A binder to this site has to cover a patch of leucines, valines and a tryptophan while accommodating the arginines, glutamates and backbone polar groups around it. Burying greasy surface pays, but burying a charge without a partner costs. The target is a DUF1439 domain-containing protein from Pseudomonadota, and the binder is a nanobody of 119 residues.

Target sequence: MHRRSLLNHLTAACALASLPGLAQAQAQPRWTVPLEQLQERVAQRFPLRYPVQGMLDLTVHTPQLAALPAANRLSAAMAVDAAGQALRRAHSGQLVVEFALRYEPSDRTVRAHQLRLARLQFPTLQPAVVELLNVYGPALAQQSLMEVVLHQVKPQELALLDGLGLQPGPLVVTERGVTVEMVPAAPVRSPG

Starting nanobody: QVQLQESGGGLVQPGGSLRLSCAASGFTFSRMEMYWVRQAPEKGLEWVSTIDPSGSETYYKDSVKGRFTVSRDNAKNTLYLQMNSLKPEDAAQYYCATSNEDYIFGLYRGQGTQVTVSS

A model of the two together, with the target as the first chain:
Amino acid sequence: MHRRSLLNHLTAACALASLPGLAQAQAQPRWTVPLEQLQERVAQRFPLRYPVQGMLDLTVHTPQLAALPAANRLSAAMAVDAAGQALRRAHSGQLVVEFALRYEPSDRTVRAHQLRLARLQFPTLQPAVVELLNVYGPALAQQSLMEVVLHQVKPQELALLDGLGLQPGPLVVTERGVTVEMVPAAPVRSPG
Amino acid sequence: QVQLQESGGGLVQPGGSLRLSCAASGFTFSRMEMYWVRQAPEKGLEWVSTIDPSGSETYYKDSVKGRFTVSRDNAKNTLYLQMNSLKPEDAAQYYCATSNEDYIFGLYRGQGTQVTVSS
Repeated sequence: MHRRSLLNHLTAACALASLPGLAQAQAQPRWTVPLEQLQERVAQRFPLRYPVQGMLDLTVHTPQLAALPAANRLSAAMAVDAAGQALRRAHSGQLVVEFALRYEPSDRTVRAHQLRLARLQFPTLQPAVVELLNVYGPALAQQSLMEVVLHQVKPQELALLDGLGLQPGPLVVTERGVTVEMVPAAPVRSPG
Repeated sequence: QVQLQESGGGLVQPGGSLRLSCAASGFTFSRMEMYWVRQAPEKGLEWVSTIDPSGSETYYKDSVKGRFTVSRDNAKNTLYLQMNSLKPEDAAQYYCATSNEDYIFGLYRGQGTQVTVSS
């Protein structure tokens, strides 16, 4: 007990003293979700319609996702249509947003967060209307999309990880897609 | 519909070898990382090995490193685990696993194949 207890404490101390990315001395499962699969899941939520000032409707179409690994973010480039009685016809434009990803253990969702409006352009709209959209677009995006649930993780998806004593941790954007790093499961497993 | 079917388990003496196979269908196998995990009686699940989509990067649990080799044949949609120098502690139900359309942030596993090591 004395020697085994000391070895166990030293082993545990070494594991706890390791850098965050080395929570265990052994390599742990990690996998990369291809952007195509994430894009298909996100696409199920489109098209989206947003009224602006009651005079203008924006219809946002299925995004094309791209990786921004240096910033650990994704970008979503979307075609957008602006229409309304004031416009007499629809106008086509482009919307680009950037966001980070995180997993929320409490409700087992994958979310876009820290959303930033990178671009909103309508080549055929009057400059004054475009400026209005640029002033209000970021505020609306931040308010409406502060955290957007992209995927509800099903209990069956987690069964194997639960057996391994692991849960999804950091979501790391790479050139291949989103790498899901595994971390030890939190002591609280019950709020499922 | 994702399907993973493991085979190649059996009874082997200590120091012996087995080659496990995992036949995959219902998803684009060549684009997915694949994993081997195992479960011994009255023990938790253990991760054993990982292989990237191309087969060029492989990772192993320390206790099997140098003894086990993971490989894949993307033309045949098949994952392999070559197990050499088997020890009694390697006896377990072995599963292959991957994410898929339904399990993109978690893992789906097959039914497994039993490896028994005894003299």

Every structure and effect described here is computed, and none is measured. Numbering runs sequentially along each chain and follows no antibody scheme.

At the start, the binder's CDR3 lies across the target's Val33, Arg41 and the helix carrying Glu157 and Leu160. CDR1 meets the target between Pro29 and Gln37, while the framework's Val37 and Leu45 rest against target Leu164.

Round 1 makes P53A/Y103N, and predicted binding is weaker than for the starting design. Pro53 in CDR2 only grazes target Arg176, whereas Tyr103 in CDR3 lies against target Gln156 and Glu157, with a backbone hydrogen bond to the latter. The variant cannot be placed reliably, so its contacts are unknown. Losing the aromatic ring is a plausible cost, but so is losing the proline's restraint on its loop.

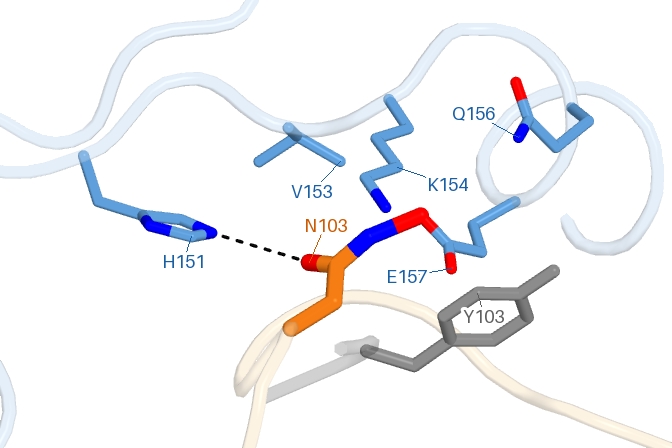
Y103N near target Gln156 and Glu157, with the old side chain in gray, the new one in orange and target residues in blue. The close-ups each come from a single predicted structure, whose polar contacts are dashed; the text counts only contacts that most of the models share.

Round 2, D102Y/Y103N, is computed to be unfavorable relative to the start. Asp102 in CDR3 has only glancing contact with target Arg41 and Glu157. The pair removes a charge and effectively shifts a tyrosine back by one position. No dependable pose emerges, but a ring at 102 apparently does not make up for what is removed.

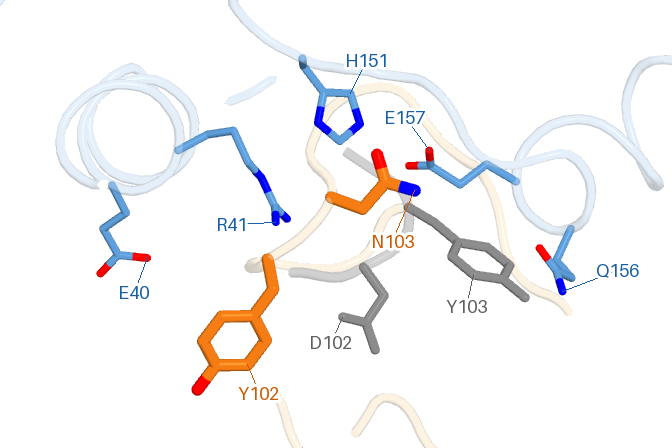
D102Y/Y103N laid onto the earlier design's pose, near target Arg41, Gln156 and Glu157.

In round 3, the D52K/Y103D variant is expected to be a weaker binder, so the starting design stays. Asp52 in CDR2 has no stable target contact, and the variant's placement is uncertain. An aspartate at 103 could be repelled by target Glu157, where the tyrosine used to lie, although the charge reversal at 52 may also contribute.

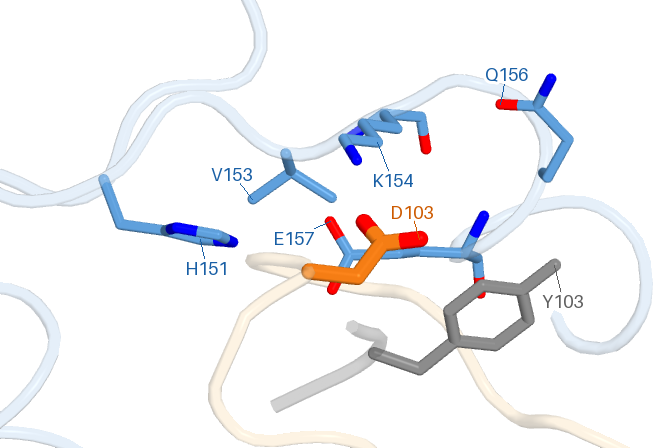
Y103D superposed on the earlier design's pose, beside target Lys154, Gln156 and Glu157.

Round 4 introduces T50I/D102E, and predicted binding is stronger, making this the best design so far. In CDR2, Thr50 has no steady partner, while Ile50 reaches target Pro29, a natural match of nonpolar surfaces. Glu102 keeps the negative charge and the light contact with target Arg41 and Glu157, and also brushes His151. Both mutations carry forward, and their contributions cannot be separated.

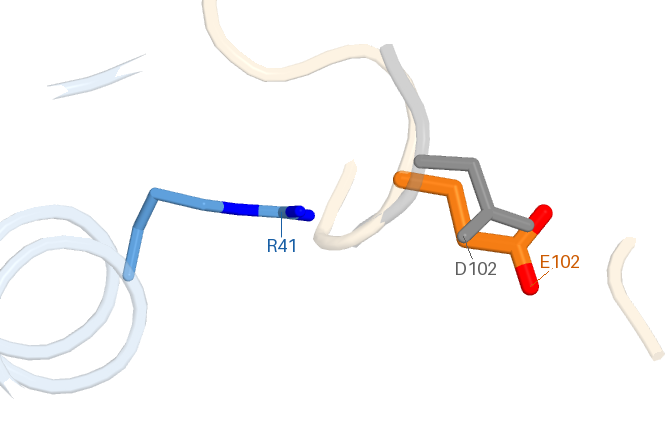
D102E beside target Arg41.

Round 5 adds E33D, which is computed to be favorable and is kept. Glu33 in CDR1 already leans on target Trp31. Asp33 preserves that contact, hydrogen-bonds to the backbone of target Thr32 and forms a salt bridge with target Arg176. Shortening the side chain by one methylene seems to put the carboxylate where both partners can use it. That apparently outweighs the loss of a salt bridge between binder Arg31 and target Glu36.

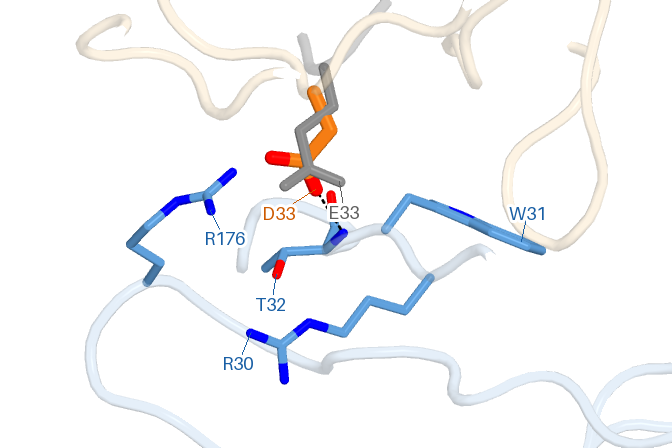
E33D among target Trp31, Thr32 and Arg176.

With Y103W in round 6, predicted binding is much weaker than for the best design so far. Tyr103 sits against target Gln156 and Glu157, and the tryptophan variant has no trustworthy pose to compare. Since this mutation comes alone, it shows that aromatic character is not enough here. The larger indole may fit poorly, or the tyrosine hydroxyl may matter in a way the contacts do not reveal.

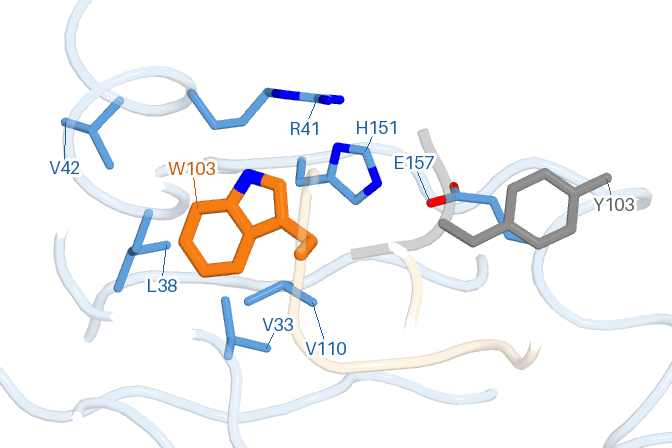
Y103W laid onto the earlier design's pose, with target Arg41, His151 and Glu157.

Round 7 tries I50L and leaves predicted binding essentially unchanged, so Ile50 stays. Leucine gives up the packing against target Pro29 and merely skims Arg30. That packing therefore seems dispensable, which is a reason not to credit it with the gain in round 4.

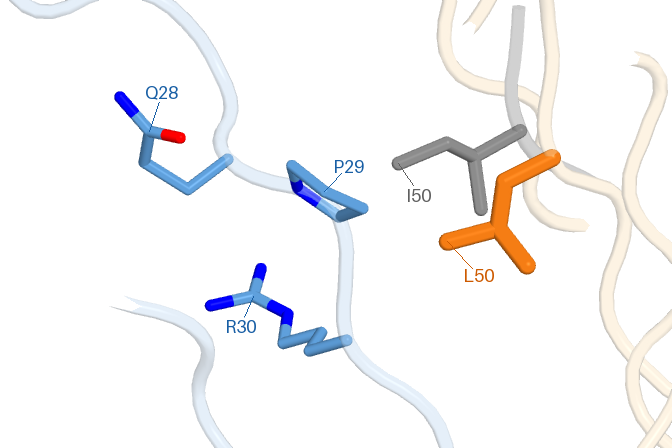
I50L alongside target Gln28, Pro29 and Arg30.

I104S, in round 8, is computed to be strongly unfavorable. Ile104 in CDR3 nestles against target Val33 and Arg41, and its backbone hydrogen-bonds to target Trp31. Serine keeps that bond and the Val33 contact, and even adds hydrogen bonds to target Gln37 and Arg41, but the neighboring binder Phe105 loses its contact with Val33. The new bonds probably do little more than replace bonds to water, and so cannot repay the lost nonpolar bulk.

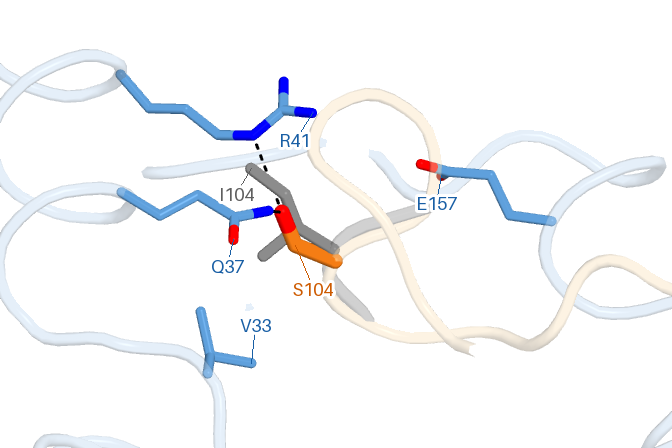
I104S with target Val33, Gln37 and Arg41.

Round 9 makes D33I, and the result is expected to be a far weaker binder. The variant has no reliable placement, but isoleucine cannot reproduce the aspartate's hydrogen bond to the target's Thr32 backbone or its salt bridge with Arg176. Together with round 5, this suggests that the position needs a precisely placed carboxylate, despite having target Trp31 for a neighbor.

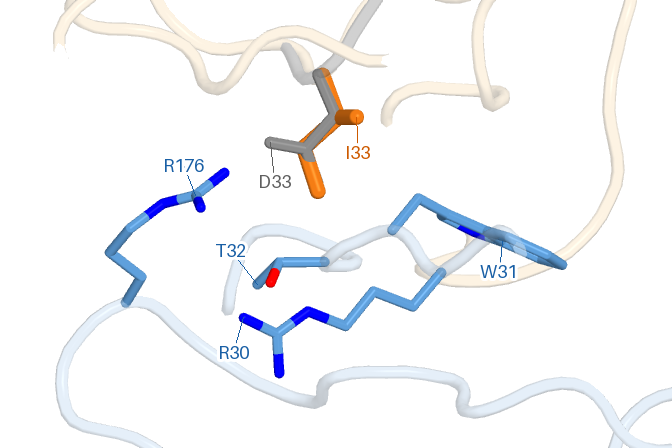
D33I superposed on the earlier design's pose, near target Trp31, Thr32 and Arg176.

Round 10 brings I104K, and predicted binding is much weaker. Its contacts cannot be assigned with confidence. Lysine would bring a positive charge to where isoleucine meets target Val33 and Arg41, one nonpolar and the other positive itself. The serine and lysine results both fit a preference for a hydrophobic side chain at 104.

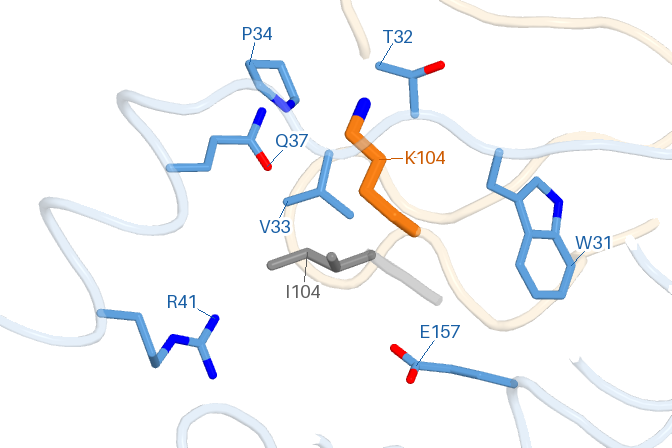
I104K near target Val33, Gln37 and Arg41.

In round 11, N100D/L107E is computed to be highly unfavorable. Both positions are in CDR3. Asn100 scarcely reaches target Gln37, while Leu107 lies against target Trp31 and Leu160 and shares a main-chain hydrogen bond with Glu157. The variant's pose is unresolved. A carboxylate in that greasy spot, close to a target glutamate, is a likely penalty, though the added charge at 100 cannot be excluded.

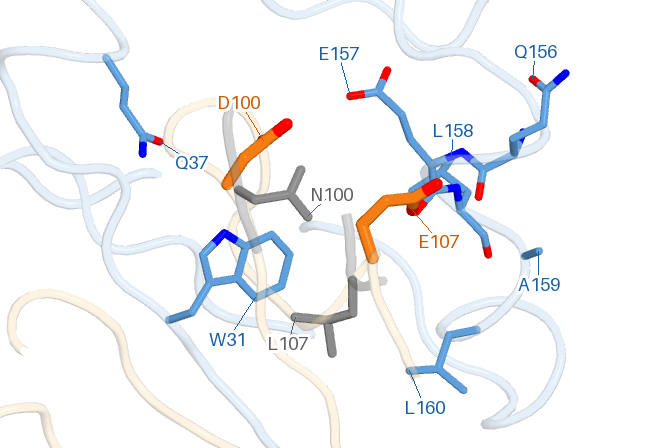
N100D/L107E laid onto the earlier design's pose, with target Trp31, Gln37, Glu157 and Leu160.

The round 12 variant, E102P/F105R, is expected to bind far more weakly. Glu102 only brushes target Glu157, but Phe105 occupies a largely nonpolar pocket formed by target Val33, Leu38, Val110, His151 and Val180. No convincing complex is obtained for the variant. Arginine would be costly to bury in that pocket, and proline could distort CDR3, so either or both may be responsible.

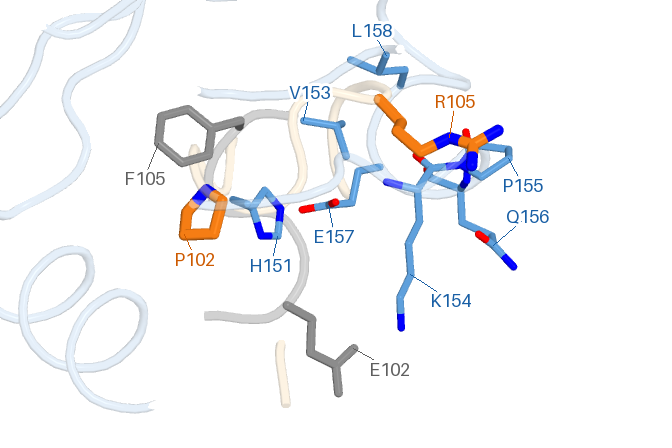
E102P/F105R superposed on the earlier design's pose, near target His151, Val153 and Glu157.

Round 13 tests S99G/L107F, and predicted binding is much weaker. Ser99 in CDR3 touches target Trp31, whereas glycine holds no lasting contact. Phe107 still meets target Trp31 and Leu160 but lacks the main-chain bond to Glu157. Elsewhere, binder Glu102 gains a backbone hydrogen bond to target Arg41, and binder Phe105 reaches target Pro168. In CDR1, however, Met32 leaves target Pro34, and Tyr35 loses its packing against target Arg30 and its bond to the Trp31 backbone. A more flexible loop, a bulkier side chain or both may be shifting how the nanobody sits.

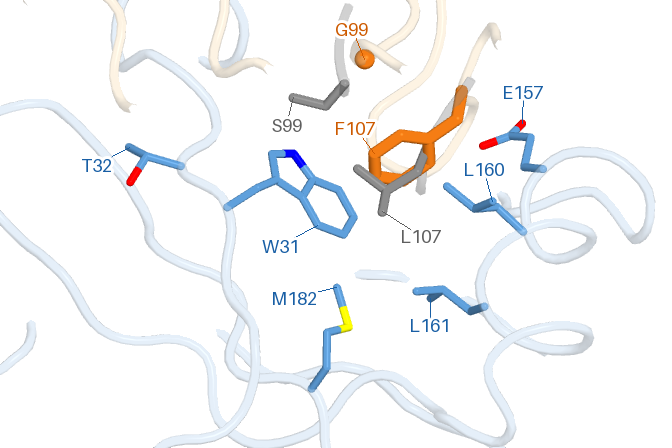
S99G/L107F with target Trp31, Glu157 and Leu160.

Y35W/Y59T in round 14 is computed to be favorable, and both mutations join the best design so far. Tyr35 lies against target Arg30 and Trp31 and hydrogen-bonds to their backbone. Trp35 gives up those bonds and packs against target Pro29 and Trp31, whose rings suit a broad indole. In CDR2, Tyr59 rests on target Gln26, while the smaller Thr59 just grazes Ala27 and Gln28. Binder Leu107 also loses contact with target Trp31. Better ring packing is a reasonable explanation, but neither mutation is tested alone.

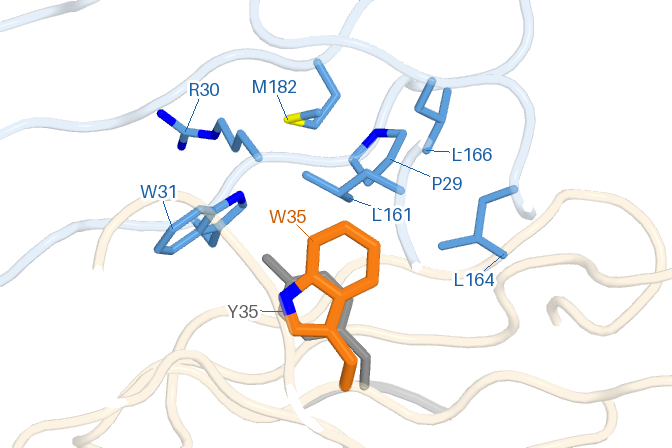
Y35W among target Pro29, Arg30, Trp31 and Leu164.

Round 15 makes E101M/L107Y, giving what is expected to be a much weaker binder. In CDR3, Met101 removes a negative charge close to target Glu40, keeps the backbone bond to Arg41 and adds packing against Gln37. Leu107 touches target Leu160 and Leu161, whereas Tyr107 touches Trp31 and Leu160. Binder Trp35 gains target Leu164, and binder Phe105 trades target Val33 for Val153 and the target's own Tyr103. Meanwhile, binder Arg31 loses its backbone bond to target Arg176, and binder Met32 leaves target Pro34. The local changes look harmless, so the cost may lie in this wider rearrangement. As in round 13, an aromatic at 107 is suspect but not isolated.

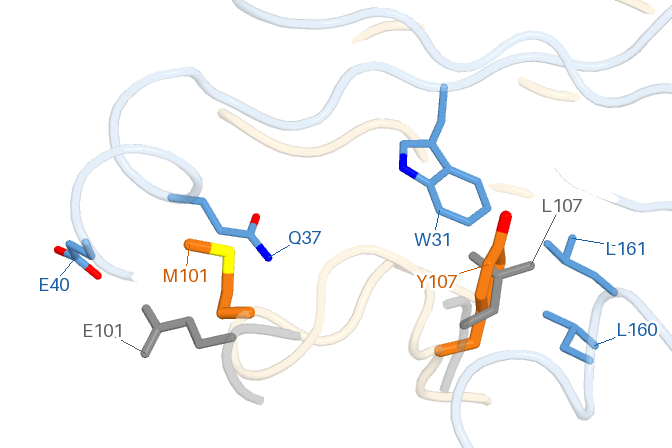
E101M/L107Y with target Trp31, Gln37, Glu40 and Leu160.

The best design overall is that of round 14, carrying E33D/Y35W/T50I/Y59T/D102E. Its predicted binding is far stronger than that of the start, and its interface is modelled with confidence.

Final nanobody: QVQLQESGGGLVQPGGSLRLSCAASGFTFSRMDMWWVRQAPEKGLEWVSIIDPSGSETTYKDSVKGRFTVSRDNAKNTLYLQMNSLKPEDAAQYYCATSNEEYIFGLYRGQGTQVTVSS

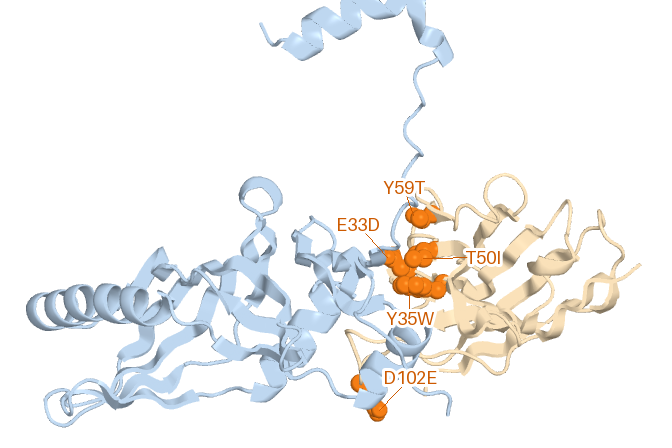
The whole final complex, with the target in pale blue, the binder in pale orange and the side chains of E33D/Y35W/T50I/Y59T/D102E as orange spheres.

Against this target, the predictions favor a binder with well-fitted hydrophobic side chains in CDR3. Ile104 meets target Val33 and Arg41, Phe105 fills the valine-rich pocket, and Leu107 lies on target Leu160 and Leu161, while Tyr103 covers target Glu157. The framework's Val37, Leu45 and Trp47 extend the nonpolar contact over target Leu164. In CDR1, the clearest preference is for aspartate at 33, linking the target's Thr32 backbone and Arg176, with Met32 resting nearby on target Pro34. Binder Trp35, against target Pro29 and Trp31, is favored in combination with Thr59, and position 50 accepts isoleucine or leucine.

The predictions disfavor a small polar or positively charged residue at binder position 104, isoleucine at 33 and tryptophan at 103. On the less direct evidence of paired mutations, they also argue against small polar residues at 103, charges at 105 or 107, and aromatic rings at 107. Here an added hydrogen bond appears to help only when the nonpolar packing around it is preserved.